This talk follows a nanobody redesigned against the EndoU domain-containing protein from Bacillus cereus; the sequence shown may be one domain of it.

Target, EndoU domain-containing protein: MRRNRLIGFELEIKVLQVCEVNPENGVYRAKVKVGDQVKGAPSTFFPNDWSRTEVLKAIEEAYGNARFQAGSSNAYIGVTSNGMKIRMFLTPNRKIILAFPIYKR
Binder, starting nanobody: EVQLVESGGGLVQAGGSLGLSCSASGLTISTYSFGWYRQAPGKQREFVARITRDGDIMYADTVKGRFTISRDNAKNTVYLQMNSLKPEDTAVYYCSSSKPITPYYWGQGTLVTVSS

Modelled complex:
Amino acid sequence: MRRNRLIGFELEIKVLQVCEVNPENGVYRAKVKVGDQVKGAPSTFFPNDWSRTEVLKAIEEAYGNARFQAGSSNAYIGVTSNGMKIRMFLTPNRKIILAFPIYKR
Amino acid sequence: EVQLVESGGGLVQAGGSLGLSCSASGLTISTYSFGWYRQAPGKQREFVARITRDGDIMYADTVKGRFTISRDNAKNTVYLQMNSLKPEDTAVYYCSSSKPITPYYWGQGTLVTVSS
Repeated sequence: MRRNRLIGFELEIKVLQVCEVNPENGVYRAKVKVGDQVKGAPSTFFPNDWSRTEVLKAIEEAYGNARFQAGSSNAYIGVTSNGMKIRMFLTPNRKIILAFPIYKR
Repeated sequence: EVQLVESGGGLVQAGGSLGLSCSASGLTISTYSFGWYRQAPGKQREFVARITRDGDIMYADTVKGRFTISRDNAKNTVYLQMNSLKPEDTAVYYCSSSKPITPYYWGQGTLVTVSS
């Protein structure tokens, strides 16, 4: 059983089916089960060969150039040096609440 | 200079099997993750299989149970065994390699044609 948690909670996430993997950067979409519940839509994940430290480094890199997403209340998009787009949700004082990669071809 | 060279492509009947190889030079495969992708004419390159440097394996749902990815570190080679082939598996197959955060290396591709 594979855990794919980013920050701050203890729910067990199991990948049931890999739907797509971005050939440029390894970001993937997969159907998942959270606890006992099959999630209705696929989730997006950082590449499966990245450590927690590598994920946090990528988030930090994207944060350095993040720009507000028009139409949102607190979403920002930044880009890593190798082109990975990361959506981040920030507090008013710019602390990161949640971040995940954007699957886009 | 890093170079990935795919081989083993060809013409095969539906229901048949074919083994692909990806020979690597300029890198030691044990420290890289590897993937197989394929591209049919007029379509985007799509994921087939991936094996991480730590040995974790992923397959696309469309090939799971039919295809097997593996590596042989002594031969510096990654493999894709394809069984129960279908016409929709027809594509140019590409080997790729990566480390976290770095750009991917790509081979030139090998054509697989599956006839009905």

Both chains are numbered sequentially, so the nanobody positions do not follow a standard antibody scheme. The structures and binding effects described here were all computed; none was measured.

The site on the target had three parts. Strand residues L16 to V21 and Y28, with the loop at P23, E24 and N25, formed one side. The loop from P47 to W50 held the acidic D49. Beyond it lay helix residues E54, K57 and A58, with N82 nearby. In the starting model, the binder's CDR2 residue R50 hydrogen-bonded to N48 and formed a salt bridge with D49. Its CDR3 reached W50 and E54 through P100 and I101, while Y104 lay against P23 and N25. Framework residues F47 and W106 covered V18, V21 and P23. Substitutions were then tried in turn, each on the template, the best design so far.

**Variant 1: S98N**

The calculation favored this CDR3 substitution, and N98 was carried into the template. The original S98 made only slight contact with the target's D49, whereas N98 hydrogen-bonded to it. Asparagine is larger than serine and still polar, which probably helped it reach the acidic residue.

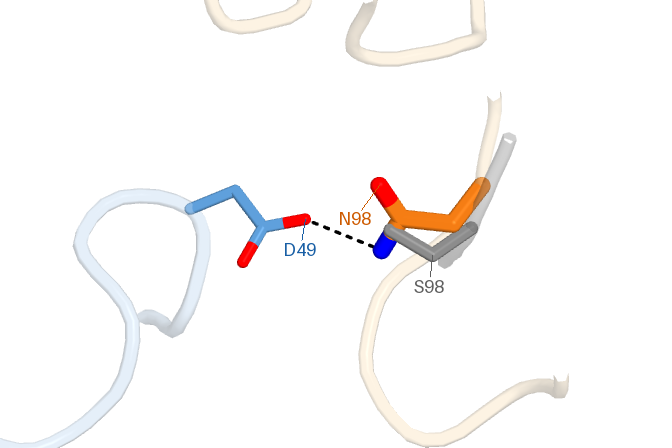
Close-up of S98N beside target residue D49, with the old side chain in gray, the new one in orange and the target in blue. Only one of the repeated predictions is pictured each time, with dashes for its possible hydrogen bonds; some don't hold up in repeat predictions, and the text doesn't count them.

**Variant 2: T52N + R53G + P100H**

This combination was predicted to diminish binding greatly, so the template stayed as it was. In the template, T52 in CDR2 lay against N48 and D49, R53 lightly touched D49 and E54, and P100 in CDR3 packed against the same two acids. The model of the variant was too uncertain to show what replaced those contacts. Because three residues changed together, the loss can't be assigned to any one of them.

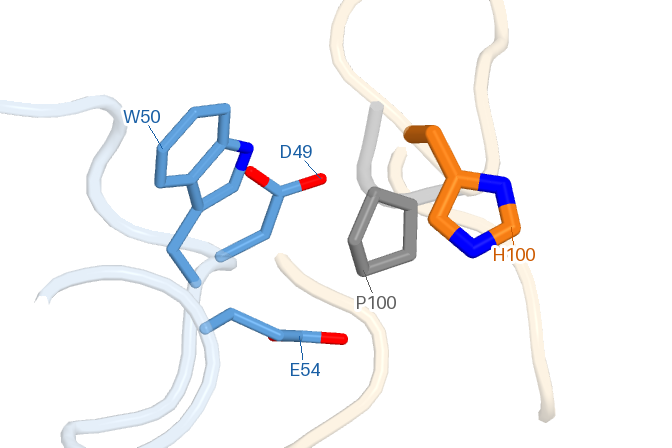
Close-up of P100H, laid onto the earlier design's pose, near target residues D49, W50 and E54.

**Variant 3: R50W**

R50W was strongly disfavored by the calculation, and R50 was kept. This CDR2 arginine held N48 through a hydrogen bond and D49 through a salt bridge. Tryptophan is large and aromatic but carries no positive charge, so it could not have replaced that salt bridge. This is a likely reason for the drop, though the variant's own contacts could not be read with any confidence.

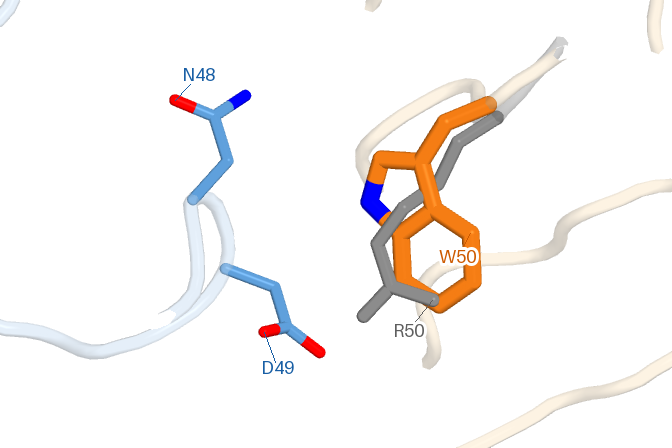
Close-up of R50W near target residues N48 and D49.

**Variant 4: Y104S**

With this one CDR3 substitution, affinity was expected to be reduced, and Y104 remained in the template. The tyrosine had packed against N25 and hydrogen-bonded to the backbone of G26. The smaller S104 instead hydrogen-bonded to the backbone of P23 and lay against E24. Y37 and W106 gained hydrogen bonds, to the backbone of V21 and to E24, but N98 lost its bond to D49 and I101 lost both its packing on E54 and its backbone bond to N82. Those losses in the rest of CDR3 may have outweighed the gains.

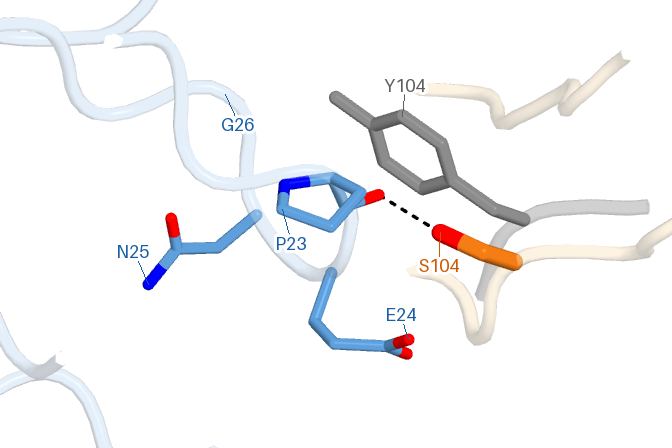
Close-up of Y104S near target residues P23, E24, N25 and G26.

**Variant 5: I101A**

Trimming this CDR3 side chain left predicted binding about the same, and I101 stayed in the template. Isoleucine had packed against W50 and E54. Alanine still touched W50 but no longer reached E54, while the backbone hydrogen bond from position 101 to N82 remained. The isoleucine's extra bulk therefore seemed to contribute little in this setting.

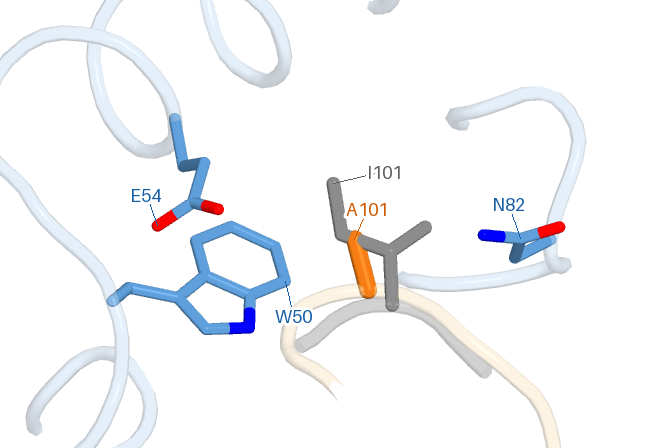
Close-up of I101A near target residues W50, E54 and N82.

**Variant 6: R53K + I101F + Y104S**

Together, these three substitutions were expected to enhance affinity, and all three entered the template. In CDR2, K53 hydrogen-bonded to the backbone of D49, where R53 had made only light contact. In CDR3, F101 kept the packing on W50 and E54 but gave up the backbone bond to N82. S104 made the same contacts as in variant 4, with P23 and E24, and N98 again lost its bond to D49. Since Y104S alone had been disfavored, its partners probably changed the balance, but the trial does not show whether K53, F101 or both did so.

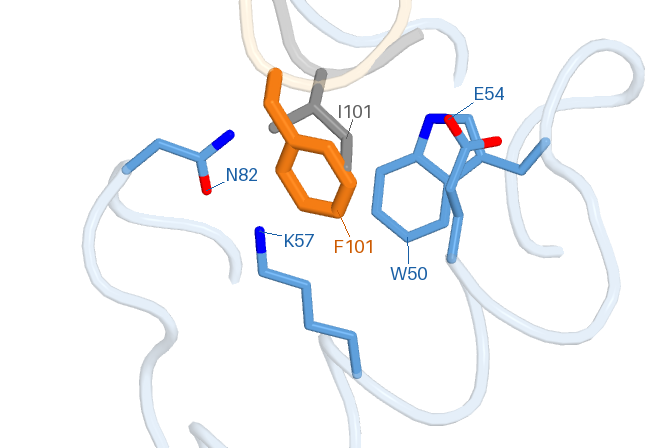
Close-up of I101F near target residues W50, E54, K57 and N82.

**Variant 7: T102G**

T102G was predicted to boost binding, and G102 joined the template. T102 had only brushed E24 from its place in CDR3, and G102 made similarly slight contact with N82. The larger changes were in its neighbors: F101 added packing on A58 and regained its backbone hydrogen bond to N82, while N98 moved against E24. In exchange, S104 lost its bond to the backbone of P23 and W106 its bond to E24. Glycine's small size and flexibility may have let the loop settle more favorably.

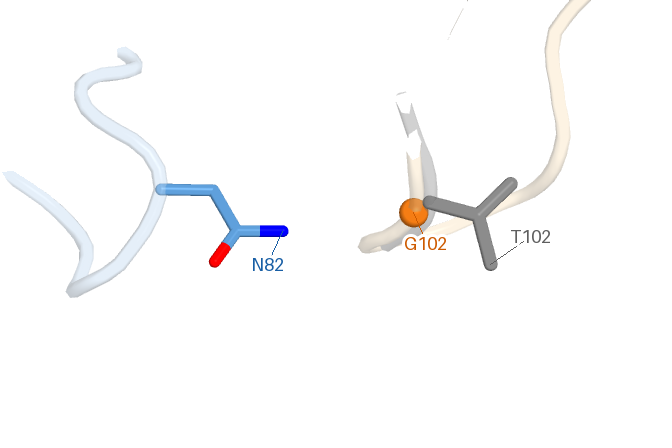
Close-up of T102G near target residue N82.

**Variant 8: R50E**

Reversing the charge at position 50 was predicted to diminish binding by a wide margin, so R50 was retained. The arginine paired with the acidic D49 and also hydrogen-bonded to N48. Glutamate would place a negative charge near another negative charge, and repulsion is the likely problem. No dependable picture of the new contacts emerged.

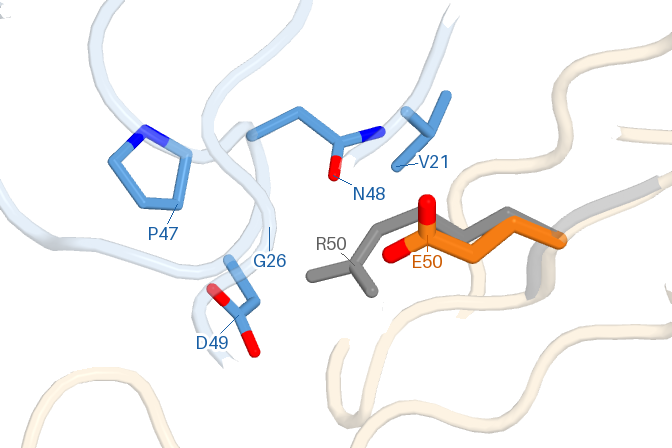
Close-up of R50E, laid onto the earlier design's pose, near target residues V21, G26, P47, N48 and D49.

**Variant 9: R50K**

Although it preserved the positive charge, R50K was disfavored by the calculation, and arginine stayed. K50 kept both the hydrogen bond to N48 and the salt bridge with D49. Elsewhere, N98, S104 and W106 gained hydrogen bonds around P23 and E24, but S33 lost its packing on D49 and F101 its backbone bond to N82. The contacts at position 50 do not explain the result; the losses elsewhere may have contributed.

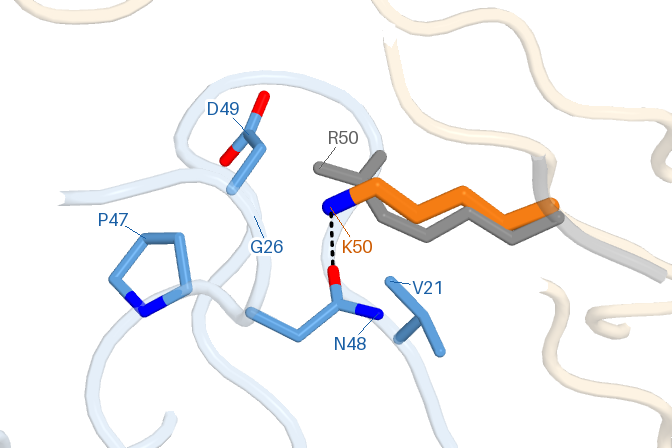
Close-up of R50K near target residues V21, G26, P47, N48 and D49.

**Variant 10: S104Y**

Restoring tyrosine at this CDR3 position was expected to reduce affinity, so S104 was kept. Y104 made more contacts than serine: it packed against E24 and N25 and hydrogen-bonded to the backbone of N25 and G26. N98 also regained its bond to D49. However, N98 lost its packing on E24, and F101 lost its backbone bond to N82. A larger side chain that made more contacts of its own may still have cost the loop some of its support.

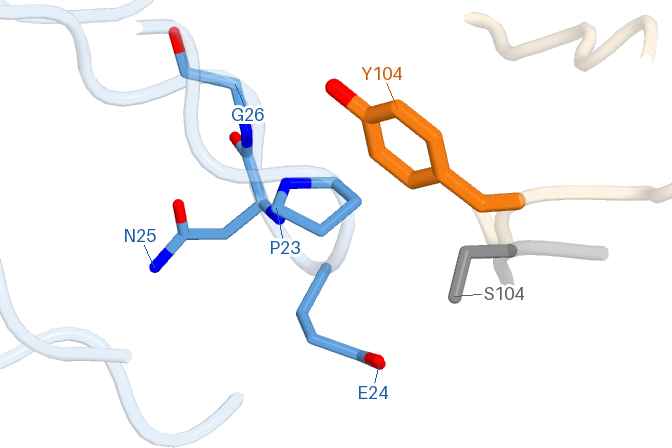
Close-up of S104Y near target residues P23, E24, N25 and G26.

**Variant 11: R50Y + F101I + S104R**

The calculation strongly disfavored this trio, and none of it was carried forward. The template's R50 bound N48 and D49, F101 packed against W50, E54 and A58, and S104 lay against E24. The variant's pose was too poorly defined to follow any of these contacts. R50Y removed the positive charge facing D49, which may have mattered, but the trial does not separate its effect from the other two.

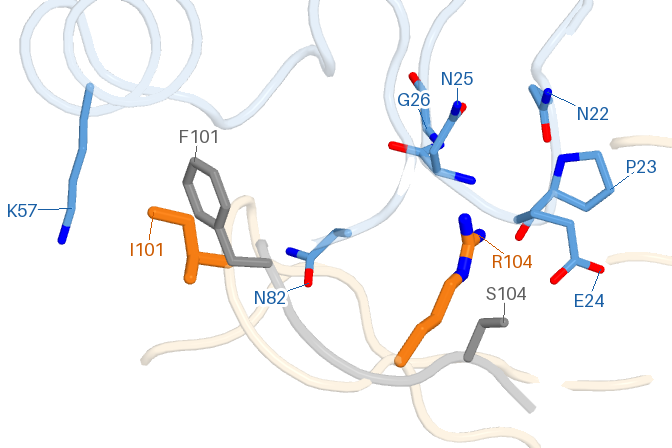
Close-up of F101I and S104R near target residues N22, P23, E24, N25, G26, K57 and N82.

**Variant 12: S33N**

S33N was predicted to diminish binding severely, and S33 remained in CDR1. Both residues hydrogen-bonded to D49 and packed against it, so the direct contacts do not account for the drop. N98 gained a bond to the backbone of E24, while F101 lost its packing on A58 and its backbone bond to N82. Asparagine's larger size may have disturbed a tightly fitted spot.

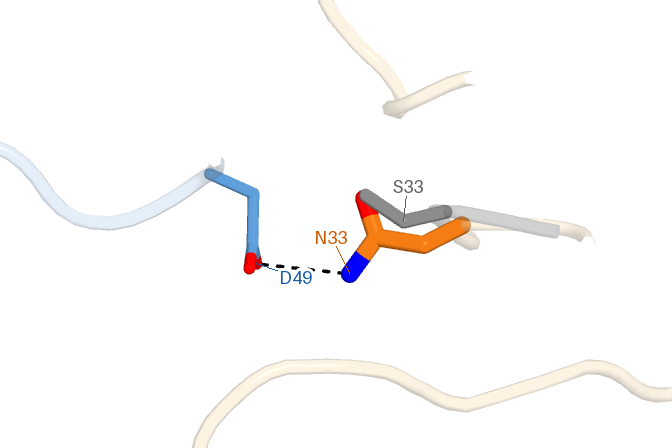
Close-up of S33N near target residue D49.

**Variant 13: S96N + F101I + G102N**

For these three CDR3 substitutions, affinity was expected to be greatly reduced, and the template did not change. N96 packed against P23, which S96 had only grazed. I101 touched N82 but lost the phenylalanine's packing on W50, E54 and A58, along with the backbone bond to N82. N102 held no lasting contact with the target. The lost aromatic packing is a plausible contributor, but the three effects cannot be separated.

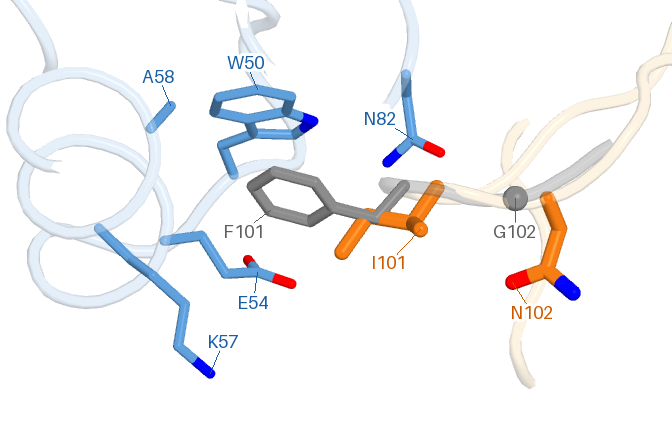
Close-up of F101I and G102N near target residues W50, E54, K57, A58 and N82.

**Variant 14: G102D**

This single CDR3 substitution was strongly disfavored by the calculation, leaving G102 in place. The glycine had touched N82 only lightly, and D102 made no steady contact. W106 gained a hydrogen bond to E24, but N98 lost its packing there and F101 its backbone bond to N82. Adding a negative charge to a site that already contained E24, D49 and E54 was probably unfavorable.

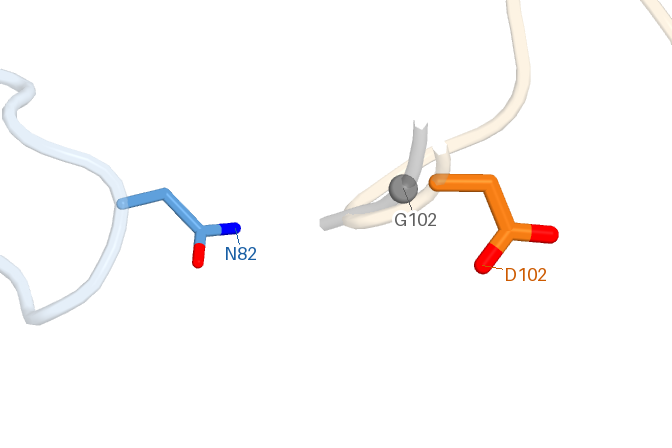
Close-up of G102D near target residue N82.

**Variant 15: S96R**

S96R was predicted to diminish binding by a large amount, and S96 was retained. This CDR3 serine sat near P23 with very little contact. Arginine is much longer and charged, and it may have been too bulky for the space, although the model was not clear enough to show where it went.

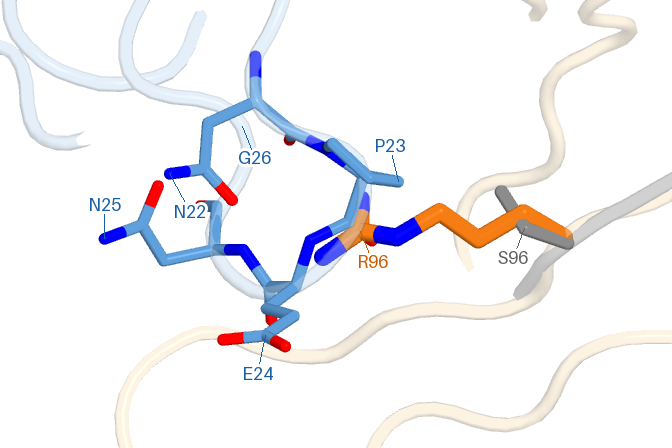
Close-up of S96R, laid onto the earlier design's pose, near target residues N22, P23, E24, N25 and G26.

**Variant 16: S33R**

Placing arginine in CDR1 at position 33 was expected to reduce affinity sharply, so serine stayed. S33 hydrogen-bonded to D49 and packed against it. A positive charge might seem suited to that acid, but R50 already paired with it, and arginine is far larger than serine. Size is the likelier difficulty, as with S33N, though the new contacts could not be resolved.

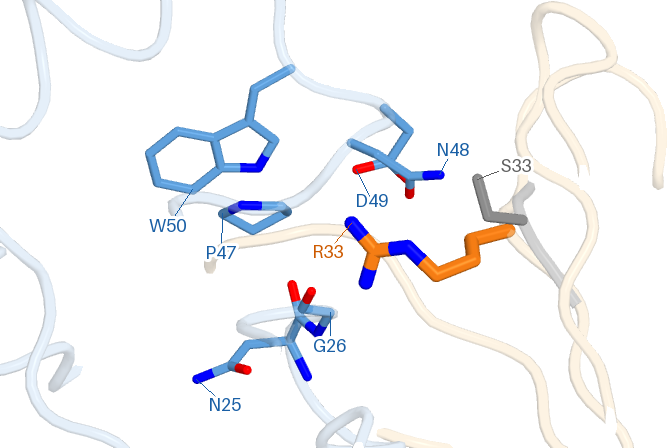
Close-up of S33R, laid onto the earlier design's pose, near target residues N25, G26, P47, N48, D49 and W50.

**Variant 17: S33D + D56L + G102N**

The calculation disfavored this combination by a wide margin, and the template was left unchanged. S33 had bonded to D49, D56 in CDR2 had slightly touched N48, and G102 had done the same with N82. No trustworthy set of new contacts was available. S33D put an acid opposite D49, so repulsion may have contributed, but the other two substitutions could also have played a part.

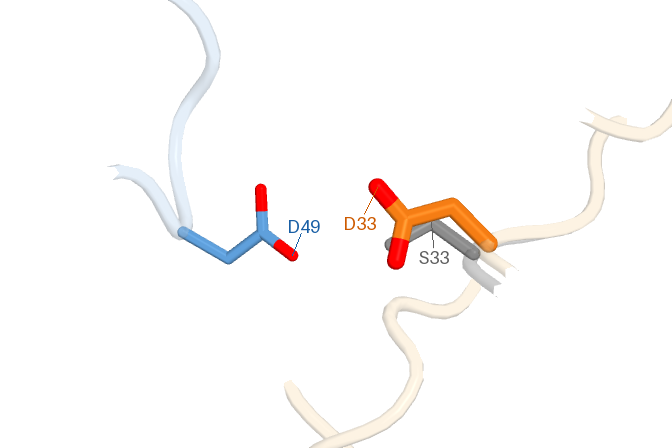
Close-up of S33D near target residue D49.

**The final design**

The best design was the template from variant 7, carrying S98N, R53K, I101F, Y104S and T102G. Its predicted binding was far better than that of the starting nanobody.

Final nanobody: EVQLVESGGGLVQAGGSLGLSCSASGLTISTYSFGWYRQAPGKQREFVARITKDGDIMYADTVKGRFTISRDNAKNTVYLQMNSLKPEDTAVYYCSSNKPFGPSYWGQGTLVTVSS

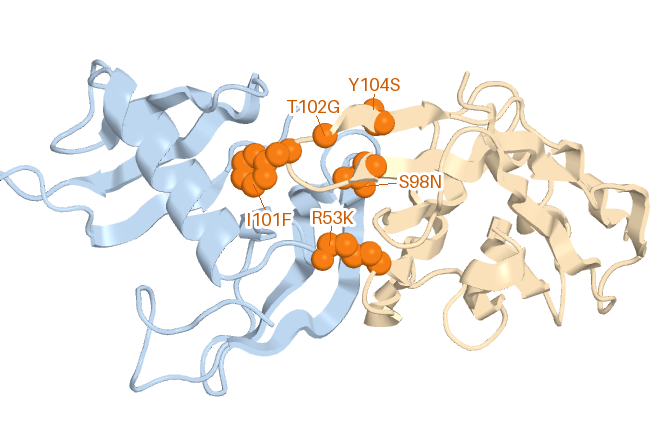
The whole final complex, with the target in pale blue, the binder in pale orange and the side chains that differ from the start shown as orange spheres.

**What this target wants from a binder**

The predictions favor a positive charge facing D49, and specifically arginine at position 50. Tryptophan and glutamate were strongly disfavored there, and even lysine, which kept the same direct contacts, was expected to bind less well. Next to it, position 33 favors a small serine: asparagine and arginine each brought a large predicted loss, and aspartate did no better in a combination.

In CDR3, asparagine at 98 was favored on its own, first bonding to D49 and later resting against E24 and N25. Position 101 faces W50, E54 and A58, where phenylalanine appears in the best design. Its benefit was never isolated, and isoleucine and alanine scored alike in the earlier template. Glycine at 102 was favored over threonine and strongly over aspartate. At 96, the small serine was strongly preferred to arginine.

Position 104 depends on its surroundings. Tyrosine was favored in the earlier template, and serine once K53, F101 and G102 were present. Lysine at 53 gained a bond to the backbone of D49, but it was tested only alongside other substitutions.

Overall, the predictions favor keeping R50, placing aromatic packing near W50, and using small residues where CDR1 and CDR3 fit closely. They advise against adding acids near D49, E24 and E54, or bulk at positions 33 and 96. More contacts at one residue did not guarantee a better prediction, so the effect on neighboring residues deserves equal attention.